# Minibinder replacements against a RusA family endodeoxyribonuclease

The target was a RusA family crossover junction endodeoxyribonuclease from Pseudomonadota.

Target: MIILPHPVSANRYWRTFRNRTVRSAEANQYRKDAQFAFLLAKGQKHAGPVRVSIQFHPRTNKDGSASKMRLDIDNVIKVALDALNGLAYEDDKQIVAVSAELAGPVPHGGLTVTVEAA

Starting binder: QILEKIREAFAQLSPDEQRDFIHWFRERMRRFRAAGDEDGDFEISEEDLKDFPHAPRFLKNFSPEEIADFRKFMRNFDRILLQ

Computed backbone of the complex, before any changes:
């Protein structure tokens, strides 16, 4: 189980440079945060096919309720899978199943990601 | 060997406490990088430890030497993350 910070929006994660799609500075920072979380969790790098489960925790409002200003779940999936690429697996082609769900809010938002051998 | 001690302490935290630790550490690392401290003298201050709400439980089994090593861990972290 890998605990990640709140994801960067997909439209801020990727940018175009010299007619190529590249990771933004925000994306590179998020991937460093993912490396730290992976290191702490004693994460396993899988050589074969994997199944990925994602829980998206929106930020908590000041009144304790869940933020209604949240990212779309499909954008969260794209960012979560890219952040673990090179950590939990070498290539996203190893991913044979993905599930994602909206979960309870937490003070700063976040992701909970489980990667299992398929 | 301080990394393994940190991993053991982290594993004893609940998921919510683990999220708090990751947030706290990330905020301190961001300040370190923004300050441009490239000489490697940065360490987590006693004031930074007060801002970590689970510090007493996290550090419960750390010796004074291990606490000092933990405070300096941020210096080595960016170097360890290189590919």

All structures and binding effects here were computed, not measured, and may be mistaken.

## Step 1: Ile6Leu and Arg19Lys

The binder's Ile6 grazed target Leu40. Its Arg19 lay against target Ile3 and Val106 and hydrogen-bonded to Thr112 and the Leu4 and Leu111 backbone. This variant was predicted to bind far less tightly than the starting design. Leu6 changed little, but Lys19 lost those bonds and the binder shifted, perhaps because lysine fitted the site poorly.

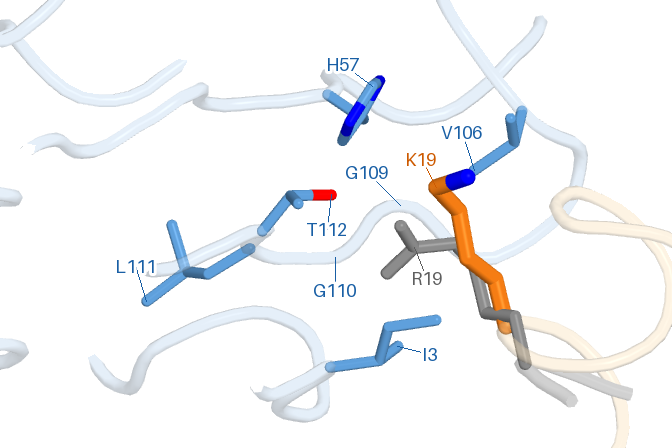
Arg19Lys near target Ile3, Val106 and Thr112, with the old side chain gray, the new orange and target residues blue. Here and below, any dashes link polar atoms that lie close in one sampled model; some don't hold up in repeat predictions, and the text doesn't count them.

## Step 2: Arg19His, Ala68Glu and Leu81Ile

Besides Arg19, this step replaced Leu81, which touched target Gln35, and Ala68, which had no steady partner. The modelled variant looked neither better nor worse, so the start remained the working design. His19 kept the Thr112 bond and packed more broadly, including against target His57 and Gly110, possibly offsetting the lost backbone bonds.

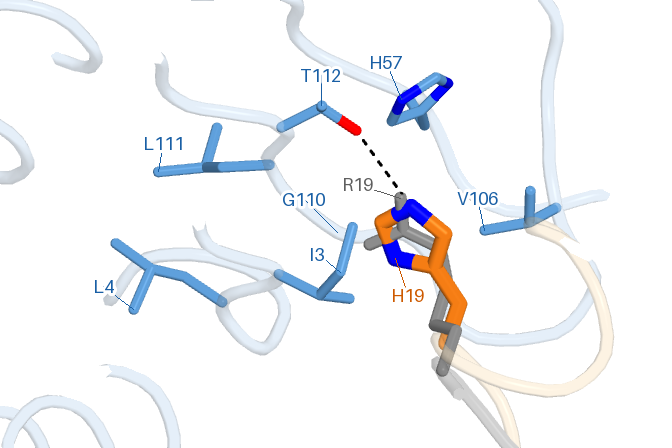
Arg19His among target Ile3, His57, Val106 and Thr112.

## Step 3: Phe10Tyr and Phe25Leu

Phe10 rested on target Leu40, and Phe25 on target Phe36. The computed interface became neither stronger nor weaker. Both new residues kept those partners, suggesting that other large hydrophobic side chains could serve.

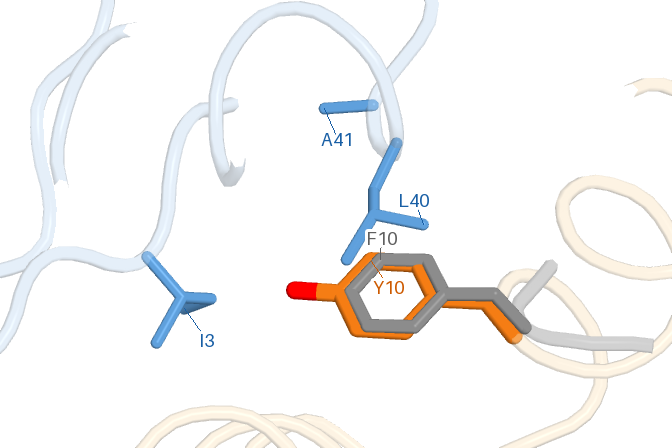
Phe10Tyr beside target Ile3, Leu40 and Ala41.

## Step 4: Arg7His, Arg19Glu and Phe25Ala

Arg7 bonded to the target's Leu39 backbone and lay along Leu40 and Lys42; Arg19 and Phe25 held the contacts already described. Replacing them was predicted to leave a much poorer binder. No reliable complex emerged, so the loss could not be traced to particular contacts.

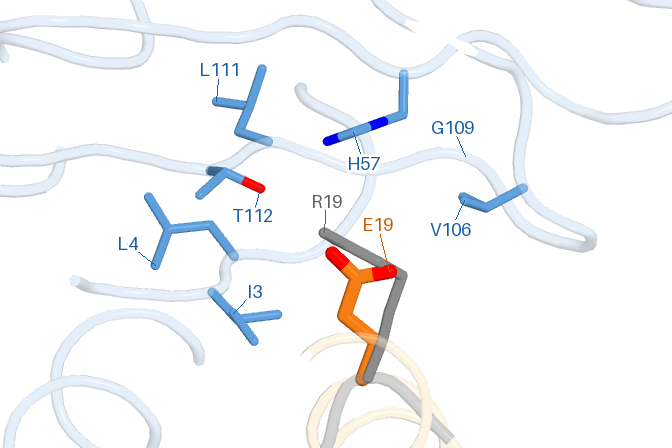
Arg19Glu, overlaid on the earlier pose, near target Ile3, Leu111 and Thr112.

## Step 5: Leu3Glu, Glu4Trp and Gln18Arg

Binder Leu3 touched target Leu39, Glu4 formed a salt bridge with target Lys42, and Gln18 met target Ile3. The predicted outcome was a loss. Arg18 kept its contact, but Glu3 scarcely reached Leu39 and Trp4 found no partner, so the first helix probably gripped less well.

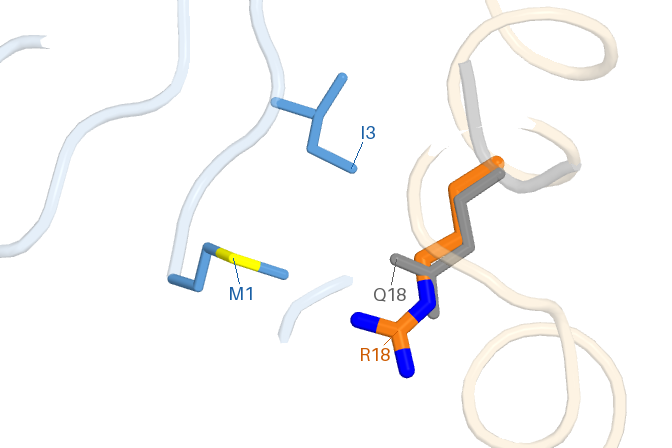
Gln18Arg beside target Met1 and Ile3.

## Step 6: Arg19Met and Leu81Arg

Arg19 supplied hydrogen bonds around target Thr112, and Leu81 leaned on target Gln35. Their replacement left expected binding essentially where it was. Arg81 lost contact, and Met19 packed against target Ile3, His57 and Val106 without hydrogen bonds, implying that good packing could substitute for them.

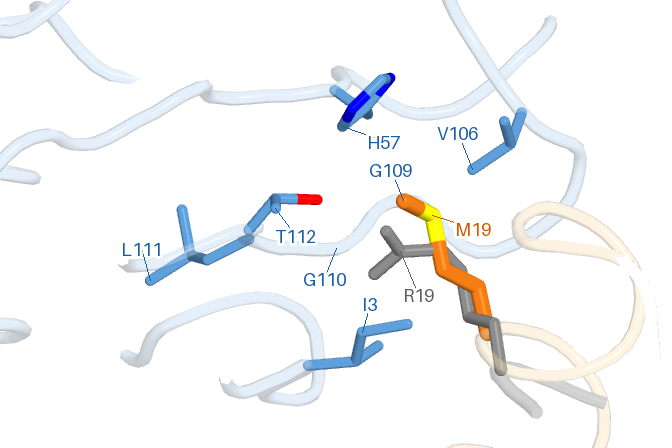
Arg19Met among target Ile3, His57 and Val106.

## Step 7: Phe10Met, Ile22Val and Phe77Leu

The old residues touched target Leu40, Ile3 and Phe36, respectively. In the model, this variant might well bind as tightly as the working design. Met10 only brushed Leu40, Val22 met target Pro5 instead, and Leu77 stayed on Phe36. These hydrophobic contacts apparently tolerated modest trimming.

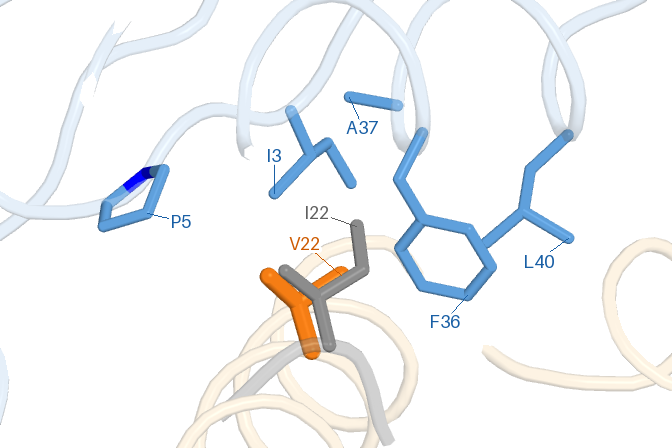
Ile22Val near target Ile3, Pro5 and Phe36.

## Step 8: Phe25Met and Leu81Gln

Phe25 covered target Phe36, and Leu81 adjoined target Gln35. The variant looked comparable in predicted affinity. Met25 still covered Phe36, so an aromatic ring seemed optional there, and Gln81 largely withdrew from Gln35.

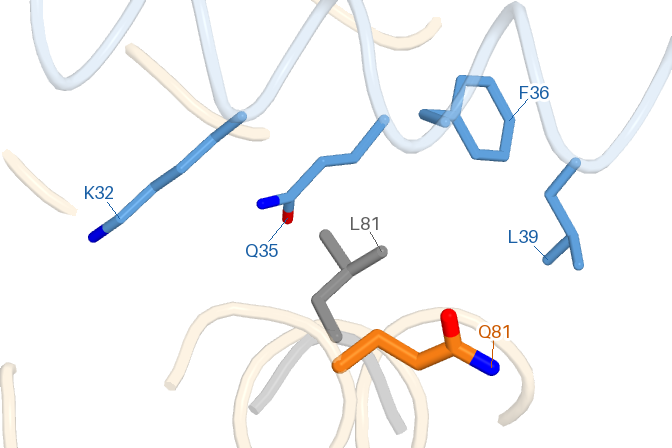
Leu81Gln near target Gln35 and Leu39.

## Step 9: Gln18Phe and Arg26Lys

Gln18 touched target Ile3, while Arg26 lay on target Pro5 and formed a salt bridge with Asp33. The interface was predicted to become far weaker. The binder could not be placed with confidence. Lysine kept the charge, so arginine's reach may have mattered, though the bulky Phe18 could equally have been responsible.

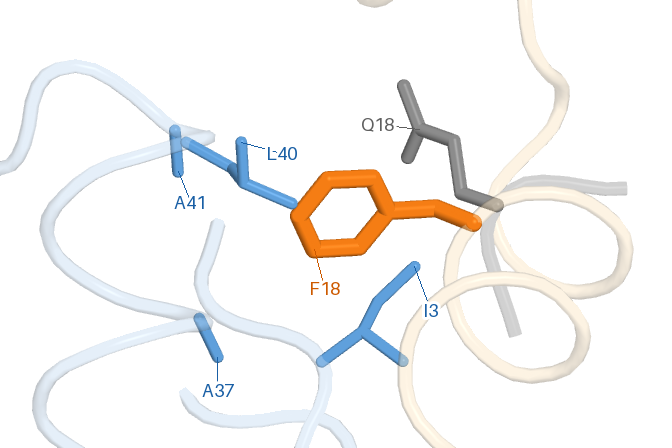
Gln18Phe, overlaid on the earlier pose, near target Ile3 and Leu40.

## Step 10: Ile6Met, Met29Phe and Arg30Glu

Ile6 only skimmed target Leu40, and Met29 and Arg30 had no steady partners. These replacements were predicted to give a better binder, which became the working design. Met6 reached target Phe36 and Leu40, and Phe29 lay against target Lys32. The added packing plausibly outweighed Glu30 sitting near the like-charged target Asp33, although no replacement was tested alone.

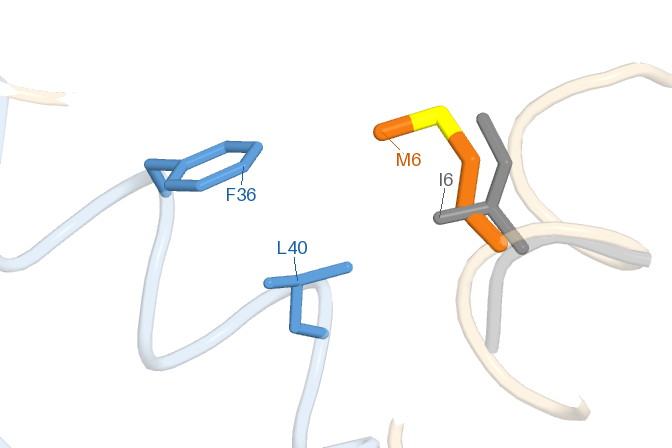
Ile6Met beside target Phe36 and Leu40.

## Step 11: Arg19Met, Arg26Tyr and Phe29Gln

Arg19 now bonded to target His57, Leu111 and Thr112, Arg26 paired with target Asp33, and Phe29 touched target Lys32. The computed outcome was a large loss. Met19 only packed, Tyr26 could form no salt bridge, and Gln29 left Lys32. Since Met19 had been tolerated earlier, suspicion fell mainly on the other two.

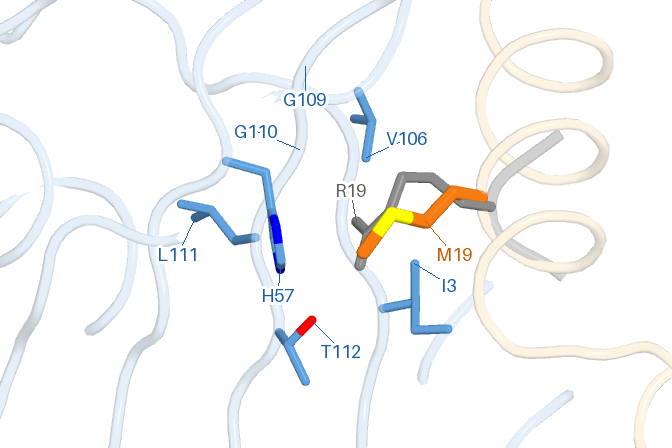
Arg19Met near target Ile3, His57 and Val106.

## Step 12: Arg19Glu and Arg33Gln

Arg19 sat in its site by target Val106 and Thr112, while Arg33 lightly touched target Gln29. This pair pushed predicted binding sharply downward. No dependable pose was found, as in the earlier Glu19 variant, hinting that a carboxylate was unwelcome among hydrophobic side chains and backbone carbonyls.

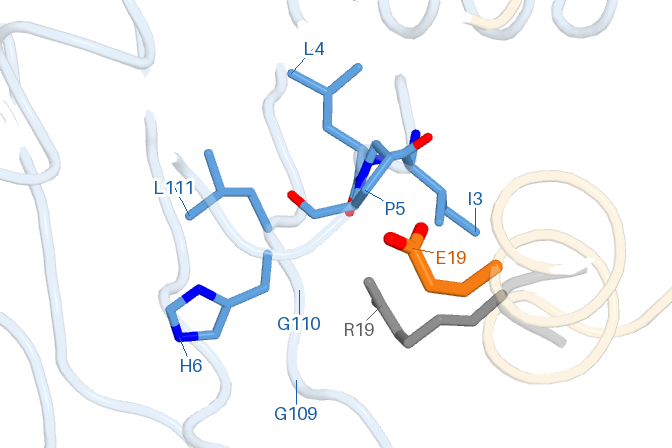
Arg19Glu, overlaid on the earlier pose, near target Ile3, Leu4 and Leu111.

## Step 13: Arg19Gln, Phe73Gly and Leu82Met

Along with Arg19, this step replaced Phe73, on target Phe36, and Leu82, on target Gln35 and Leu87. The variant was expected to bind far less tightly. Gln19 kept only the bond to the target's Leu111 backbone, and Gly73 and Met82 lost contact. Glycine may also have loosened its helix.

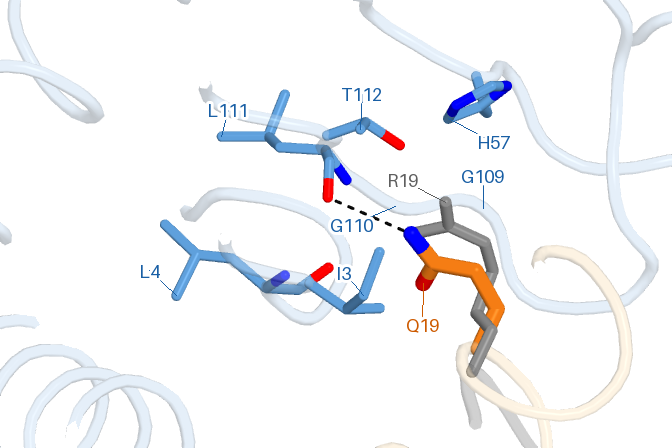
Arg19Gln near target Ile3, Leu111 and Thr112.

## Step 14: Met6Lys and Phe29Met

Met6 packed against target Phe36 and Leu40, and Phe29 against target Lys32. The modelled variant looked like a much worse binder. Neither new residue held a contact. Met29 merely restored the starting residue, so a charge beside the hydrophobic patch was a plausible additional cost.

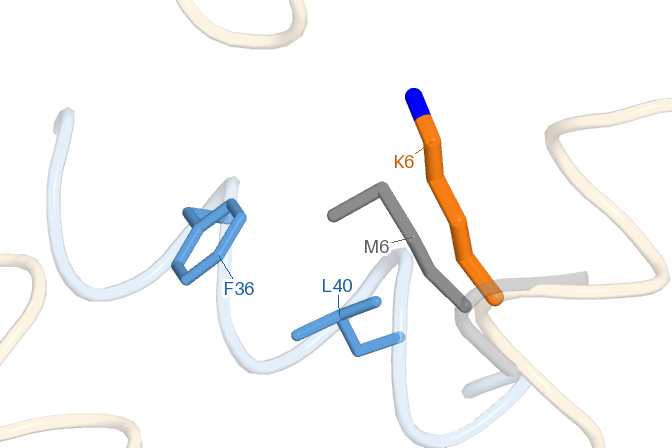
Met6Lys beside target Phe36 and Leu40.

## Step 15: Phe10Tyr, Arg33Glu and Phe73Ile

Phe10 touched target Leu40, Arg33 grazed target Gln29, and Phe73 met target Phe36. The interface's predicted strength stayed about the same. Tyr10 extended to target Ala41, Glu33 remained peripheral, and Ile73 left Phe36, suggesting that this last contact was dispensable.

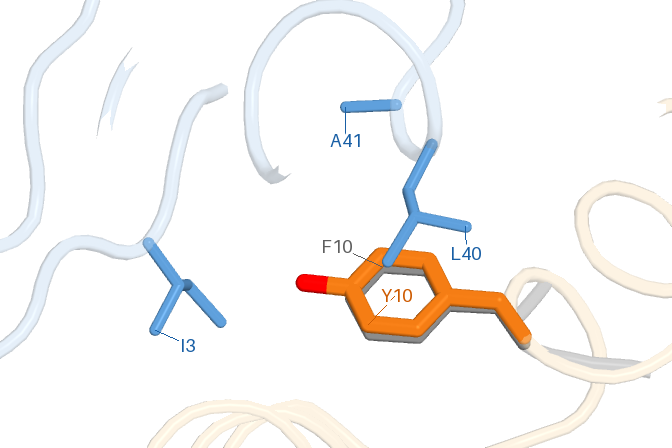
Phe10Tyr near target Leu40 and Ala41.

## Step 16: Arg19Lys and Asp78Pro

Arg19 bonded around target Thr112, and Asp78 just reached target Lys32. The replacements were predicted to leave a far poorer binder. No convincing complex was obtained. Lys19 had accompanied a large loss before, and proline may have distorted the binder's last helix.

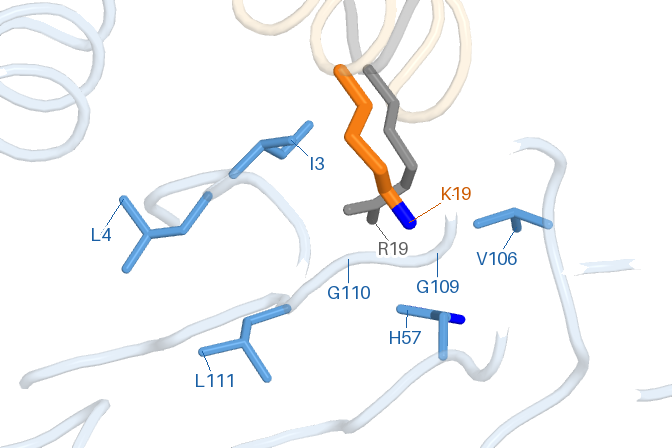
Arg19Lys, overlaid on the earlier pose, near target Ile3, His57 and Val106.

## Step 17: Glu4Ile, Phe29Leu and Phe73Met

Glu4 paired with target Lys42, Phe29 lay on target Lys32, and Phe73 on target Phe36. The computed result for engagement was a loss. None of the new residues kept steady contact. Because step 15 had tolerated losing the contact at 73, the other replacements were likelier causes.

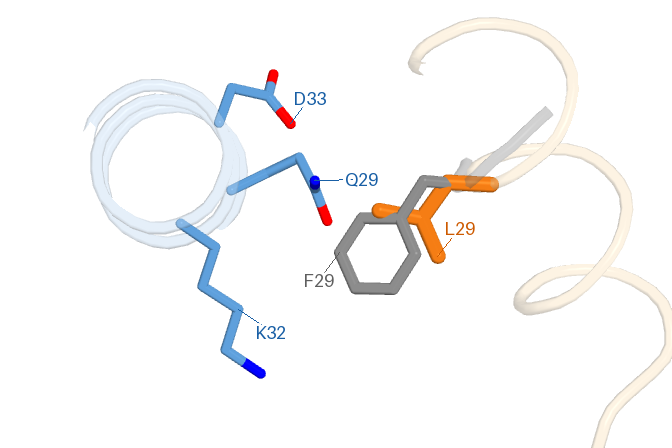
Phe29Leu near target Gln29, Lys32 and Asp33.

## Step 18: Arg19His and Leu81Thr

Arg19 bonded to target His57, Leu111 and Thr112, while Leu81 hardly met target Gln35. This pair pushed predicted binding upward and was carried forward. His19 bonded to Thr112 and packed against target Ile3, His57, Val106, Gly110 and Leu111. Binder Phe10 and Ile22 also gained target Ile3, although the Glu4 salt bridge disappeared. Snugger packing probably helped, but Thr81, despite making no contact, could not be discounted: His19 had brought no gain in step 2's different setting.

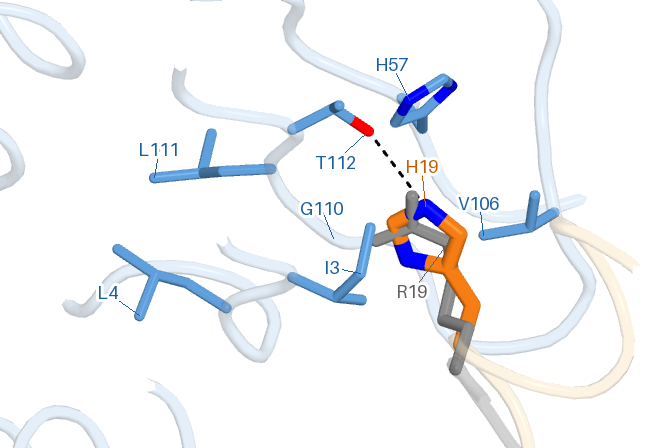
Arg19His among target Ile3, His57, Val106, Leu111 and Thr112.

## Step 19: Phe10His, Phe25Ala and Leu82Tyr

Phe10 spanned target Ile3 and Leu40, Phe25 touched target Phe36, and Leu82 met target Gln35, Leu39 and Leu87. The variant was predicted to bind less tightly than the working design. His10 lost Ile3, Ala25 offered Phe36 only a methyl group, and Tyr82 lost contact, all consistent with thinner hydrophobic packing.

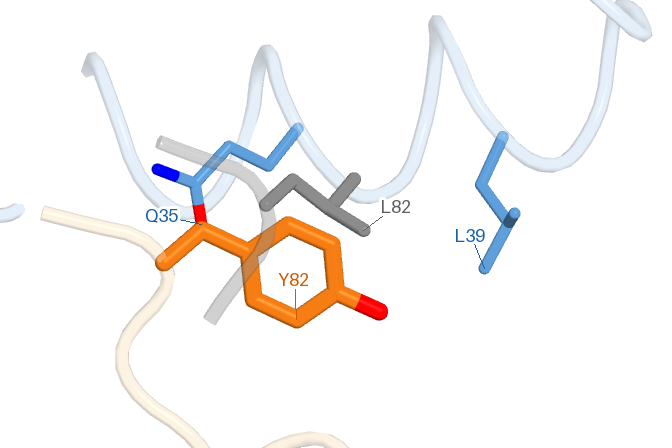
Leu82Tyr near target Gln35 and Leu39, with the old binder overlaid on the new pose.

## The resulting design

The best design came from step 18 and carried Ile6Met, Arg19His, Met29Phe, Arg30Glu and Leu81Thr. It was predicted to bind better than the start, with a confidently modelled interface.

Final binder: QILEKMREAFAQLSPDEQHDFIHWFRERFERFRAAGDEDGDFEISEEDLKDFPHAPRFLKNFSPEEIADFRKFMRNFDRITLQ

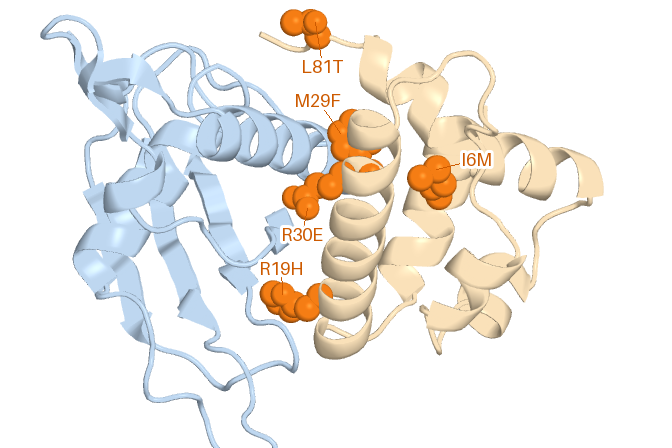
The final complex, with the target pale blue, the binder pale orange and side chains differing from the start as orange spheres.

## What this target wanted

The predictions favored hydrophobic cover for target Phe36, Leu39 and Leu40, supplied by binder Met6, Phe10, Phe21, Ile22, Phe25, Phe77 and Leu82. Conservative replacements at 10, 22, 25 and 77 were tolerated. At binder position 19, they favored a side chain that packed well by target Ile3 and Val106: histidine or arginine, which also bonded to Thr112, or possibly methionine.

They also favored keeping binder Arg26 against target Asp33, Phe29 against target Lys32 and, on thinner evidence, Arg7 at the target's Leu39 backbone. Binder position 81 was permissive. Lysine, glutamate or glutamine at 19, lysine at 6, alanine at 25, and glycine or proline in the last helix appeared only in variants with weaker predicted binding and seemed best avoided, though each came with other replacements.